The starting design is a 122-residue nanobody set against a winged helix-turn-helix transcriptional regulator. All structures and outcomes here are computed, so the effects on binding may not hold in reality.

Target sequence: MVDRLANQVDKEARDLAVLRAVVAEGPIGIVRLSDRTDLPEHKVRYSLRMLENDGLVQPTPSGAVPADDIEDQVAAIDDGIDRLIDRIRSMQDVL

Starting nanobody: QVQLQESGGGLVQAGGSLRLSCAAAGRTLVLYDVGWFRQAPGKEREFVGTMDFLGRTTYYADSVKGRFIISRDNAKNTVYLQMNSLKPEDTAVYYCAARHFLRVKTGKYDYWGQGTQVTVSS

This is the structural model for those sequences.
């Protein structure tokens, strides 16, 4: 269970690193993303698929770009992280 | 929004060290790039260094490279600037700034502290 949780955190960090690179340099393809994130191309491809599924990036003929509504999703992501941190801290208080 | 508050400034002799703190409130900095800037009297504000939200990529101005170290403690929602081997030309008001990692293309930091004075005497 602890190892599974750590693996999930690593996957989320990779996806966010790819997302940042798409926001910074999009339109951008897998080869340049691999270079920018220092990730193998197959992991970049997997992260892009997950980000597309989450509605955070979209493909174009010139490469991946951020979703049109990325600014709206910034607030939602921030709120979710704040709530998660609060819930984890609340667990510490119960113990 | 994010409110930033610097502390740790003061007077120090050349060759000395200081550690600046930047405490954040309102929102966690976990998804924020953080930067340090400084402004000496009569000069434009200049870049000192930045750290991305993952803590992996750190960039420093040439004038401070090797002497200044940015770090963060997400549990305390605080960013630090360790300043070593201080020189009189490091005298300035130091500002911390934050920007959401998804707003990197604008090149602007959205949230700024009020600054803390660092004075390096010879």
């Amino acid at each position: 269970m602890v190892d599974r949780l750590a693996n999930q955190v690593d996957k989320e960090a990779r996806d966010l690193a790819v997302l940042r690179a798409v926001v910074a340099e999009g339109p951008i393809g897998i080869v340049r993303l691999s270079d920018r994130t220092d990730l193998p191309e197959h992991k970049v491809r997997y992260s892009l698929r997950m980000l597309e599924n989450d509605g955070l990036v979209q493909p174009t003929p010139s490469g991946a770009v951020p979703a049109d509504d990325i600014e709206d999703q910034v607030a939602a992501i921030d709120d979710g992280i704040d709530r998660l941190i609060d819930r984890i801290r609340s667990m510490q208080d119960v113990l | 929004q994010v409110q930033l508050q610097e502390s740790g400034g003061g007077l120090v002799q050349a060759g000395g060290s200081l550690r600046l703190s930047c405490a954040a409130a309102g929102r966690t900095l976990v998804l924020y790039d953080v930067g340090w800037f400084r402004q000496a009297p009569g000069k434009e504000r200049e870049f000192v260094g930045t750290m991305d939200f993952l803590g992996r990529t750190t960039y420093y101005a040439d004038s401070v490279k090797g002497r200044f170290i940015i770090s963060r403690d997400n549990a305390k929602n605080t960013v630090y600037l360790q300043m070593n081997s201080l020189k009189p030309e490091d005298t300035a008001v130091y500002y911390c700034a934050a920007r959401h990692f998804l707003r990197v293309k604008t090149g602007k930091y959205d949230y700024w502290g009020q600054g803390t004075q660092v004075t390096v005497s010879s």

Residues are numbered sequentially along each chain, not by an antibody scheme. The nanobody sits on a mostly helical surface. Its CDR1 loop lies along the target's Ile77 to Ile85, CDR2 meets the target's Leu16, Ala17 and Arg20, and CDR3 reaches across to the target's Ala24, Ile70 and Val74. Every change is made in the nanobody, building on the best design so far.

Problem: In CDR3, Leu102 rests against the target's Leu19, Val23, Ile70 and Val74, and Arg103 forms a salt bridge with its Glu71. What happens with tyrosine in place of Leu102 and isoleucine in place of Arg103?

Solution: The modelled interaction gets weaker, and no reliable placement emerges. Tyrosine may crowd a nonpolar patch, and isoleucine cannot pair with an acid. The starting design stays.

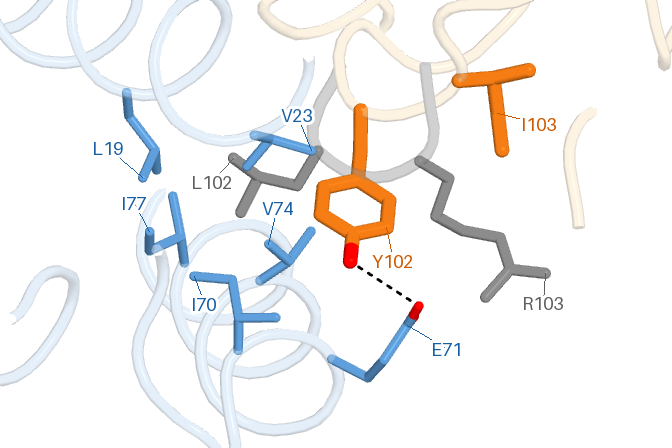
Tyr102 and Ile103 near the target's Val23, Ile70, Glu71 and Val74, with old side chains gray, new ones orange and target residues blue. In every panel, a dashed line is a polar contact in that particular model; some don't hold up in repeat predictions, and the text doesn't count them.

Problem: Phe53 in CDR2 and Phe101 in CDR3 both touch the target's Leu16 and Arg20, and Phe101 also reaches its Leu19. What about tyrosine in place of Phe53 and alanine in place of Phe101?

Solution: The modelled interaction holds about level, and neither change is kept. Tyr53 lies against the target's Arg20, which also gains a hydrogen bond from the Ala101 backbone and contact with the nanobody's Leu102. These gains may offset lost packing on the target's Leu16, Ala17 and Leu19 and a lost hydrogen bond from the nanobody's Tyr32.

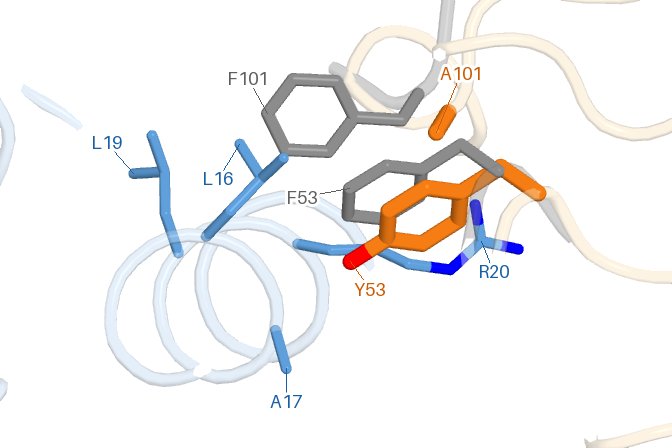
Tyr53 and Ala101 with the target's Leu16, Leu19 and Arg20.

Problem: The same two rings flank the target's Leu16 and Arg20. How does the design fare with isoleucine in place of Phe53 and aspartate in place of Phe101?

Solution: This pair weakens the modelled interaction and is dropped. The nanobody's position becomes uncertain. Burying a charge beside the target's leucines could be costly, though isoleucine may contribute.

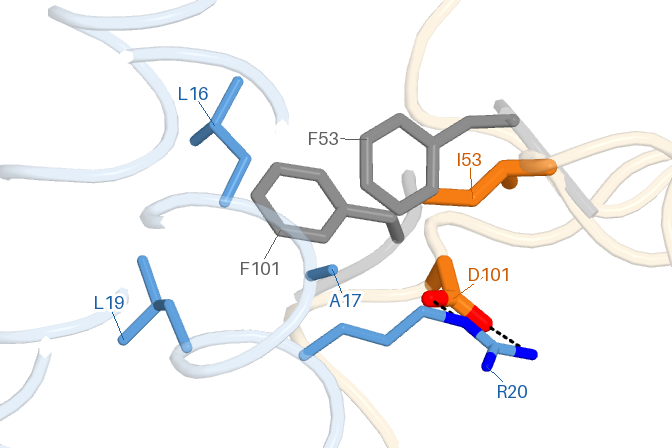
Ile53 and Asp101 with the target's Leu16, Leu19 and Arg20.

Problem: In CDR3, His100 touches the target's Val74 and hydrogen-bonds to its Asp78, while Val104 meets its Arg20 and Ala24. What follows from tyrosine in place of His100 and leucine in place of Val104?

Solution: The modelled interaction is weaker, with no dependable arrangement, so the start remains the best design so far. Either larger side chain might overfill its space.

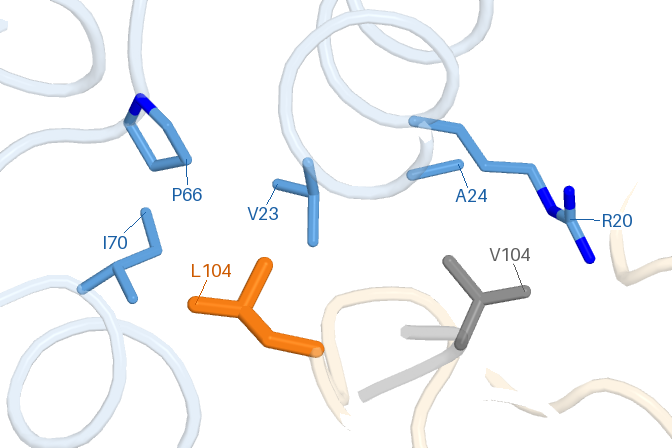
Leu104 with the target's Arg20, Val23 and Ala24.

Problem: In CDR2, Phe53 contacts the target's Leu16 and Arg20, and Leu54 its Ala17. What do proline in place of Phe53 and arginine in place of Leu54 do?

Solution: Little changes in the modelled interaction, and the pair is not adopted. Pro53 still touches the target's Arg20, and Arg54 its Ala17. The nanobody's Arg103 gains the target's Val74, while Val104 loses the target's Arg20. This part of CDR2 seems fairly tolerant.

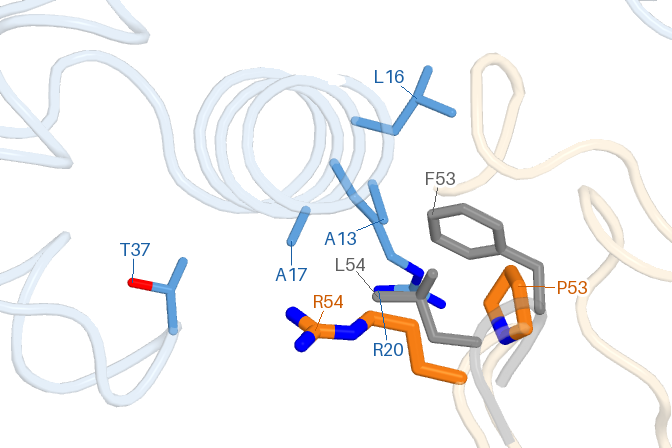
Pro53 and Arg54 with the target's Leu16, Ala17 and Arg20.

Problem: In CDR1, Tyr32 hydrogen-bonds to the target's Asp78, and Asp33 makes a salt bridge with its Arg20. What comes of valine in place of Tyr32 and glycine in place of Asp33?

Solution: A weaker modelled interaction results, without a clear binding position, and both changes are discarded. Neither replacement can make the old polar link, which probably matters.

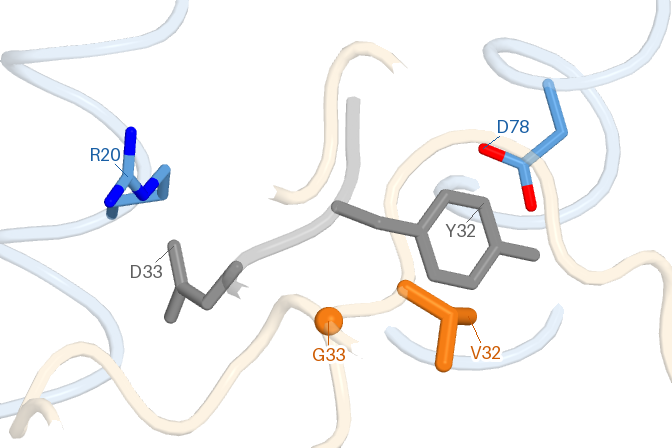
Val32 and Gly33 with the target's Arg20 and Asp78.

Problem: Phe53 and Phe101 still share the target's Leu16 and Arg20, with Phe101 also on its Leu19. What if the design has tyrosine in place of Phe53 and leucine in place of Phe101?

Solution: The modelled interaction gets stronger, making this the best design so far. Tyr53 keeps the old packing and adds a hydrogen bond to the backbone of the target's Leu16. Leu101 lies against the target's Leu19 and Arg20. In CDR1, Thr28 gains a hydrogen bond to the target's Asp82 and Val30 meets its Ile81, while the nanobody's Tyr32 hydrogen bond and Arg103 salt bridge disappear. The earlier Tyr53 design differs only in having Ala101, so leucine probably fills space that alanine leaves empty.

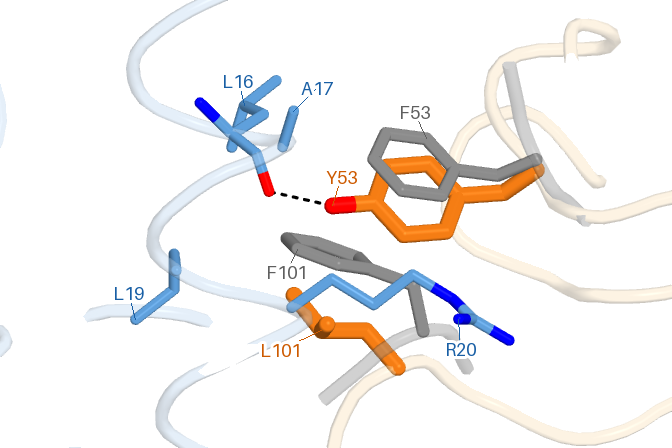
Tyr53 and Leu101 with the target's Leu16, Leu19 and Arg20.

Problem: Tyr53 now packs and hydrogen-bonds at the target's Leu16 and touches its Arg20, while Arg56 in CDR2 only grazes its Ala17 and Thr37. What about arginine in place of Tyr53 and proline in place of Arg56?

Solution: The modelled interaction becomes much weaker, and the pair is rejected. No trustworthy complex is predicted. Arg53 may repel the target's Arg20, and proline could distort the loop.

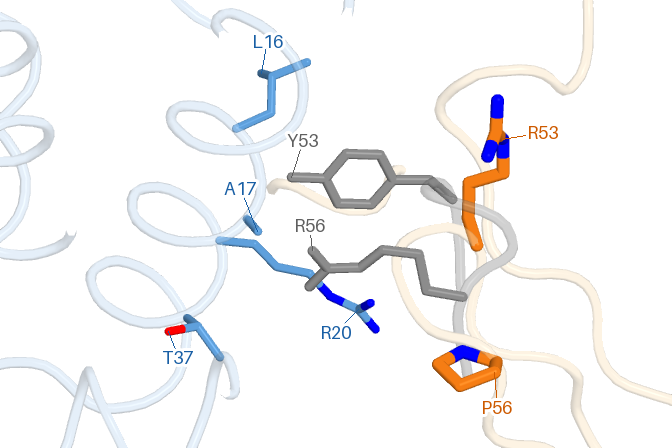
Arg53 and Pro56 with the target's Leu16, Ala17, Arg20 and Thr37.

Problem: Thr28 hydrogen-bonds to the target's Asp82 and touches its Ile85, and Asp33 pairs with its Arg20. What is the effect of serine in place of Thr28 and valine in place of Asp33?

Solution: A large drop in the modelled interaction rules this design out, and its placement is unclear. Serine lacks threonine's methyl group and valine has no charge, so both packing and a salt bridge may be lost.

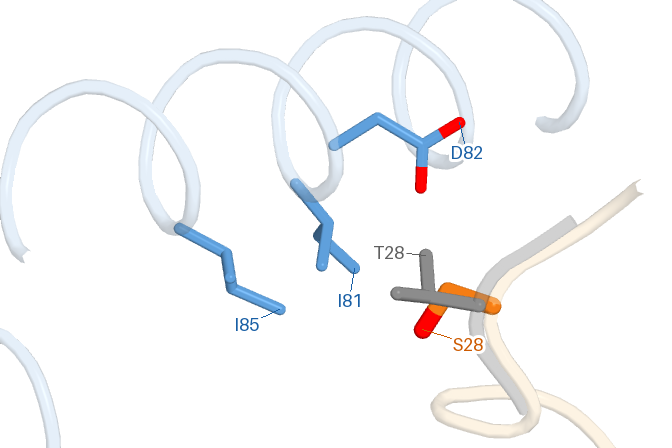
Ser28 with the target's Ile81, Asp82 and Ile85.

Problem: Leu31 in CDR1 nestles among the target's Leu16, Ile77 and Ile81, while Arg56 brushes its Ala17 and Thr37. How do aspartate in place of Leu31 and tryptophan in place of Arg56 fare?

Solution: They leave the modelled interaction far weaker, with no settled position, and are not kept. A charge in that greasy cluster is a likely cause, though tryptophan's bulk may contribute.

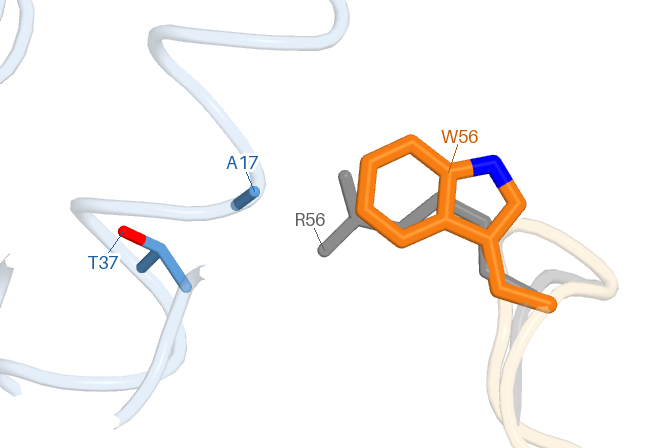
Trp56 with the target's Ala17 and Thr37.

Problem: Leu102 now contacts the target's Ile70, Glu71 and Val74. Lys105, also in CDR3, touches the target's Ala24 and hydrogen-bonds to its Gly26 backbone. What happens with tyrosine in place of Leu102 and valine in place of Lys105?

Solution: The modelled interaction weakens sharply, the arrangement is uncertain, and the pair is set aside. Tyrosine may again be too bulky, and valine's side chain cannot donate a hydrogen bond.

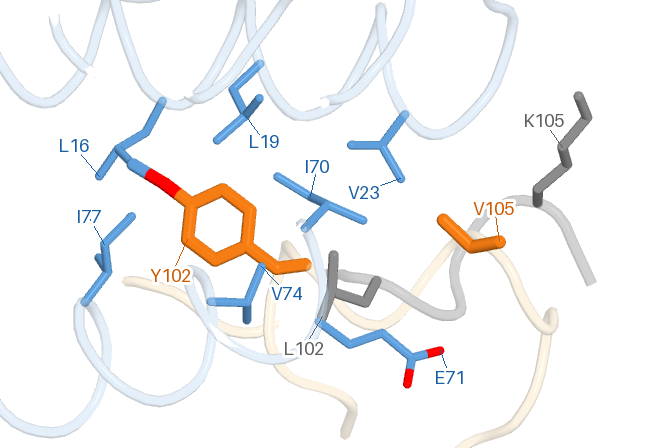
Tyr102 and Val105 with the target's Val23, Ile70, Glu71 and Val74.

Problem: Leu54 touches the target's Leu16 and Ala17, and Arg56 sits just within reach of its Ala17 and Thr37. What do alanine in place of Leu54 and tyrosine in place of Arg56 bring?

Solution: Together they strengthen the modelled interaction, and both are carried forward. Ala54 still meets the target's Ala17, Tyr56 makes no lasting contact, and the nanobody's Asp52 gains a salt bridge with the target's Arg20. Less bulk or less positive charge may let CDR2 settle closer to that arginine.

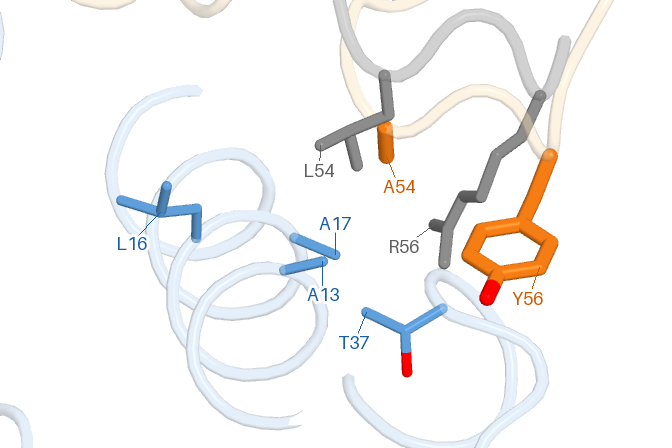
Ala54 and Tyr56 with the target's Leu16, Ala17 and Thr37.

Problem: In CDR3, Lys105 hydrogen-bonds to the target's Gly26 backbone, while Lys108 has no persistent target contact. What about arginine in place of Lys105 and serine in place of Lys108?

Solution: The modelled interaction grows stronger, and this becomes the best design so far. Arg105 keeps the hydrogen bond and leans on the target's Ala24, and the nanobody's His100 regains contact with the target's Val74. Arginine may bridge this helix end better, although Ser108, which makes no steady contact, could help indirectly.

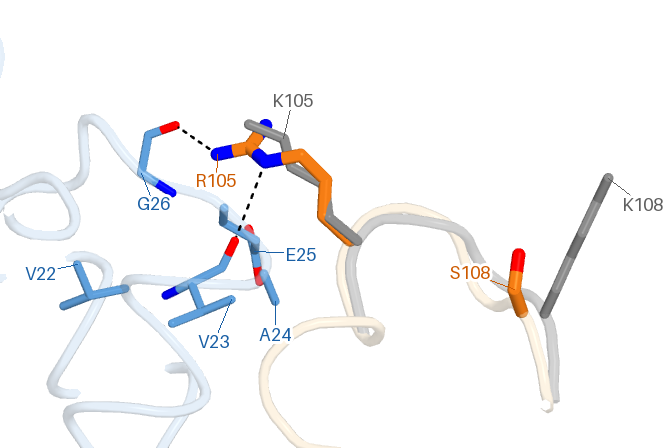
Arg105 and Ser108 with the target's Val23, Ala24, Glu25 and Gly26.

Problem: Tyr32 now only skims the target's Asp78, and Val104 fits against its Arg20, Val23 and Ala24. What follows from lysine in place of Tyr32 and isoleucine in place of Val104?

Solution: Much weaker is the verdict on the modelled interaction, and neither change stays. No convincing placement is found. Position 104 may have little spare room, or the Tyr32 ring may support its own loop.

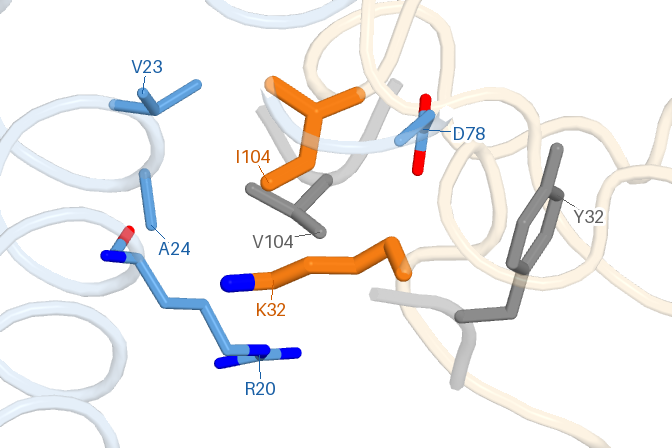
Lys32 and Ile104 with the target's Arg20, Val23, Ala24 and Asp78.

Problem: Arg99 in CDR3 lies near the target's like-charged Arg20, and Leu101 contacts its Leu19, Arg20, Val23 and Val74. What comes of lysine in place of Arg99 and asparagine in place of Leu101?

Solution: The modelled interaction is far weaker and the complex poorly defined, so both are dropped. Lysine retains the positive charge, while asparagine brings a polar amide into a largely nonpolar site, probably a poor match.

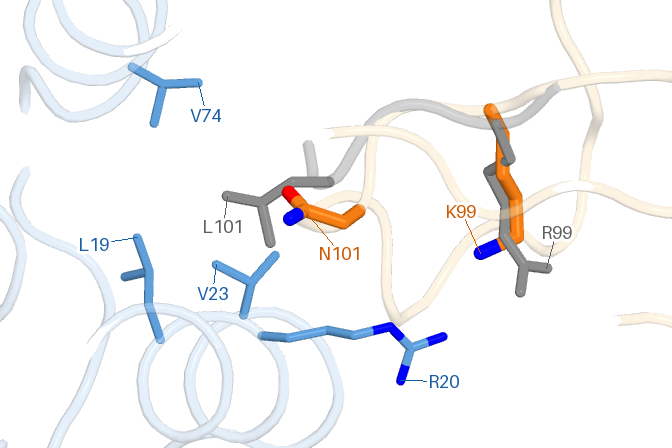
Lys99 and Asn101 with the target's Leu19, Arg20, Val23 and Val74.

Problem: Leu31 touches the target's Leu16, Ile77 and Ile81, and His100 links its Val74 and Asp78. How does the design fare with valine in place of Leu31 and serine in place of His100?

Solution: With these the modelled interaction weakens greatly, and they are discarded. The nanobody has no reliable position, perhaps because the shorter side chains cannot reach their partners.

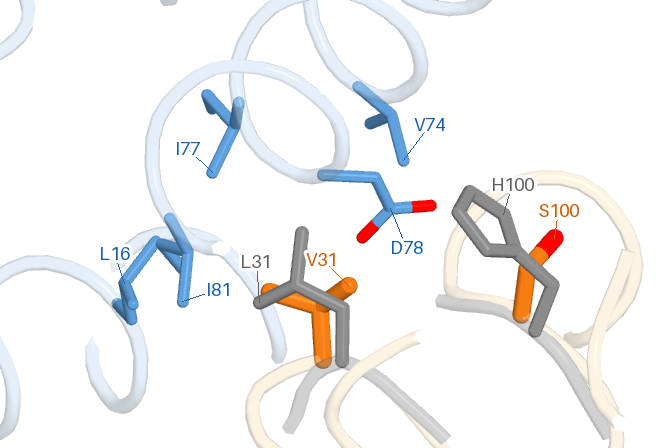
Val31 and Ser100 with the target's Leu16, Val74, Ile77, Asp78 and Ile81.

Problem: Thr28 hydrogen-bonds to the target's Asp82 through both backbone and side chain and touches its Ile85. Leu31 contacts the target's Leu16, Ile77 and Ile81. What about serine in place of Thr28 and isoleucine in place of Leu31?

Solution: The modelled interaction gets much weaker, and the best design so far stands. Ser28 retains only the backbone bond. Ile31 touches the target's Leu16 and Asp78 but neither isoleucine, and the nanobody's framework Ala75 loses a backbone hydrogen bond to the target's Arg89. Exact shape appears to matter here, even among similar side chains.

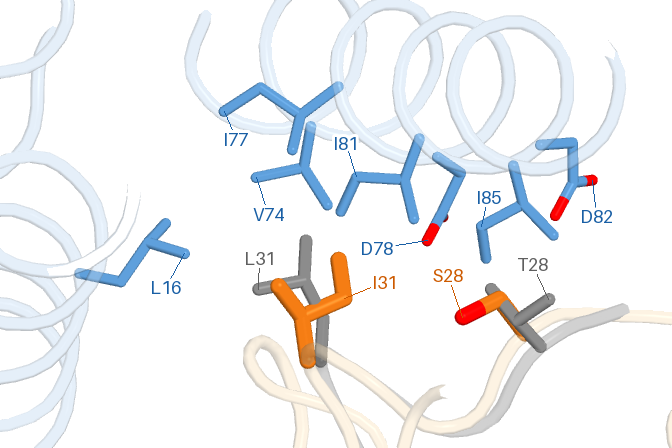
Ser28 and Ile31 with the target's Leu16, Ile77, Ile81, Asp82 and Ile85.

Problem: Val30 touches the target's Ile81, and Asp52 packs and forms a salt bridge with its Arg20. What happens with alanine in place of Val30 and glutamate in place of Asp52?

Solution: The modelled interaction gets weaker, and the changes are not kept. Both new residues retain the old partners, so the contacts do not explain the result.

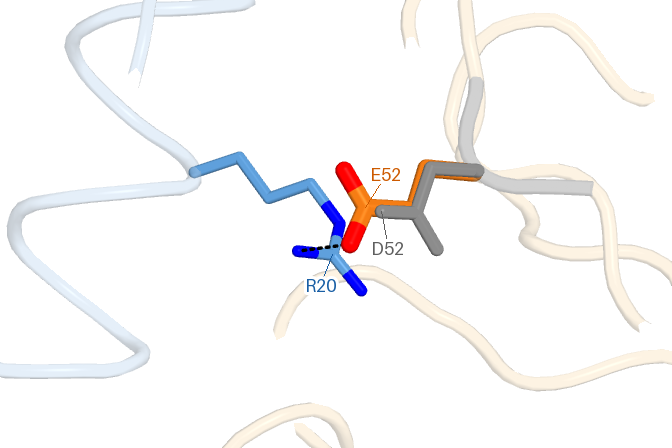
Glu52 with the target's Arg20.

The best design overall carries Tyr53, Ala54, Tyr56, Leu101, Arg105 and Ser108. Its modelled interaction is much stronger than at the start, and its interface is predicted with confidence.

Final nanobody: QVQLQESGGGLVQAGGSLRLSCAAAGRTLVLYDVGWFRQAPGKEREFVGTMDYAGYTTYYADSVKGRFIISRDNAKNTVYLQMNSLKPEDTAVYYCAARHLLRVRTGSYDYWGQGTQVTVSS

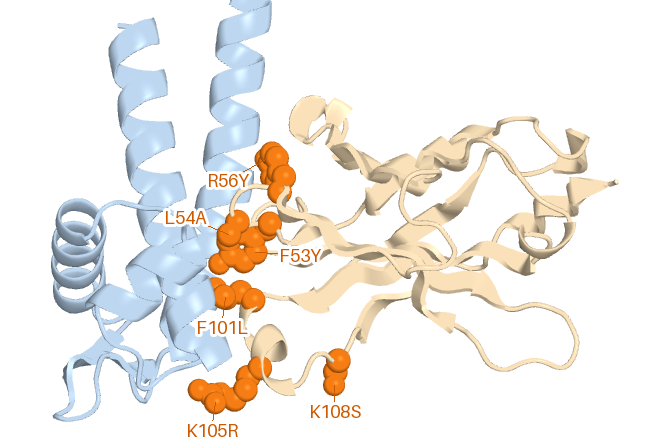
The final complex, with the target pale blue, the nanobody pale orange and side chains that differ from the start as orange spheres.

The predictions favor closely fitted nonpolar side chains on this target's helices: leucine at nanobody positions 31, 101 and 102, and valine at 104. Around the target's Arg20 they favor the nanobody's Asp33 and Asp52, with Tyr53 packing alongside and bonding to the target's Leu16 backbone. The target's acidic stretch from Asp78 to Asp82 is met by the nanobody's Arg27, Thr28 and His100, and its Gly26 backbone by Arg105.

Because changes came in pairs, most single preferences are inferences. The predictions argue against charged or polar side chains at nanobody positions 31 and 101, extra bulk at 102 and 104, losing the acid at 33, and assuming that a similar side chain will do at 28 or 31.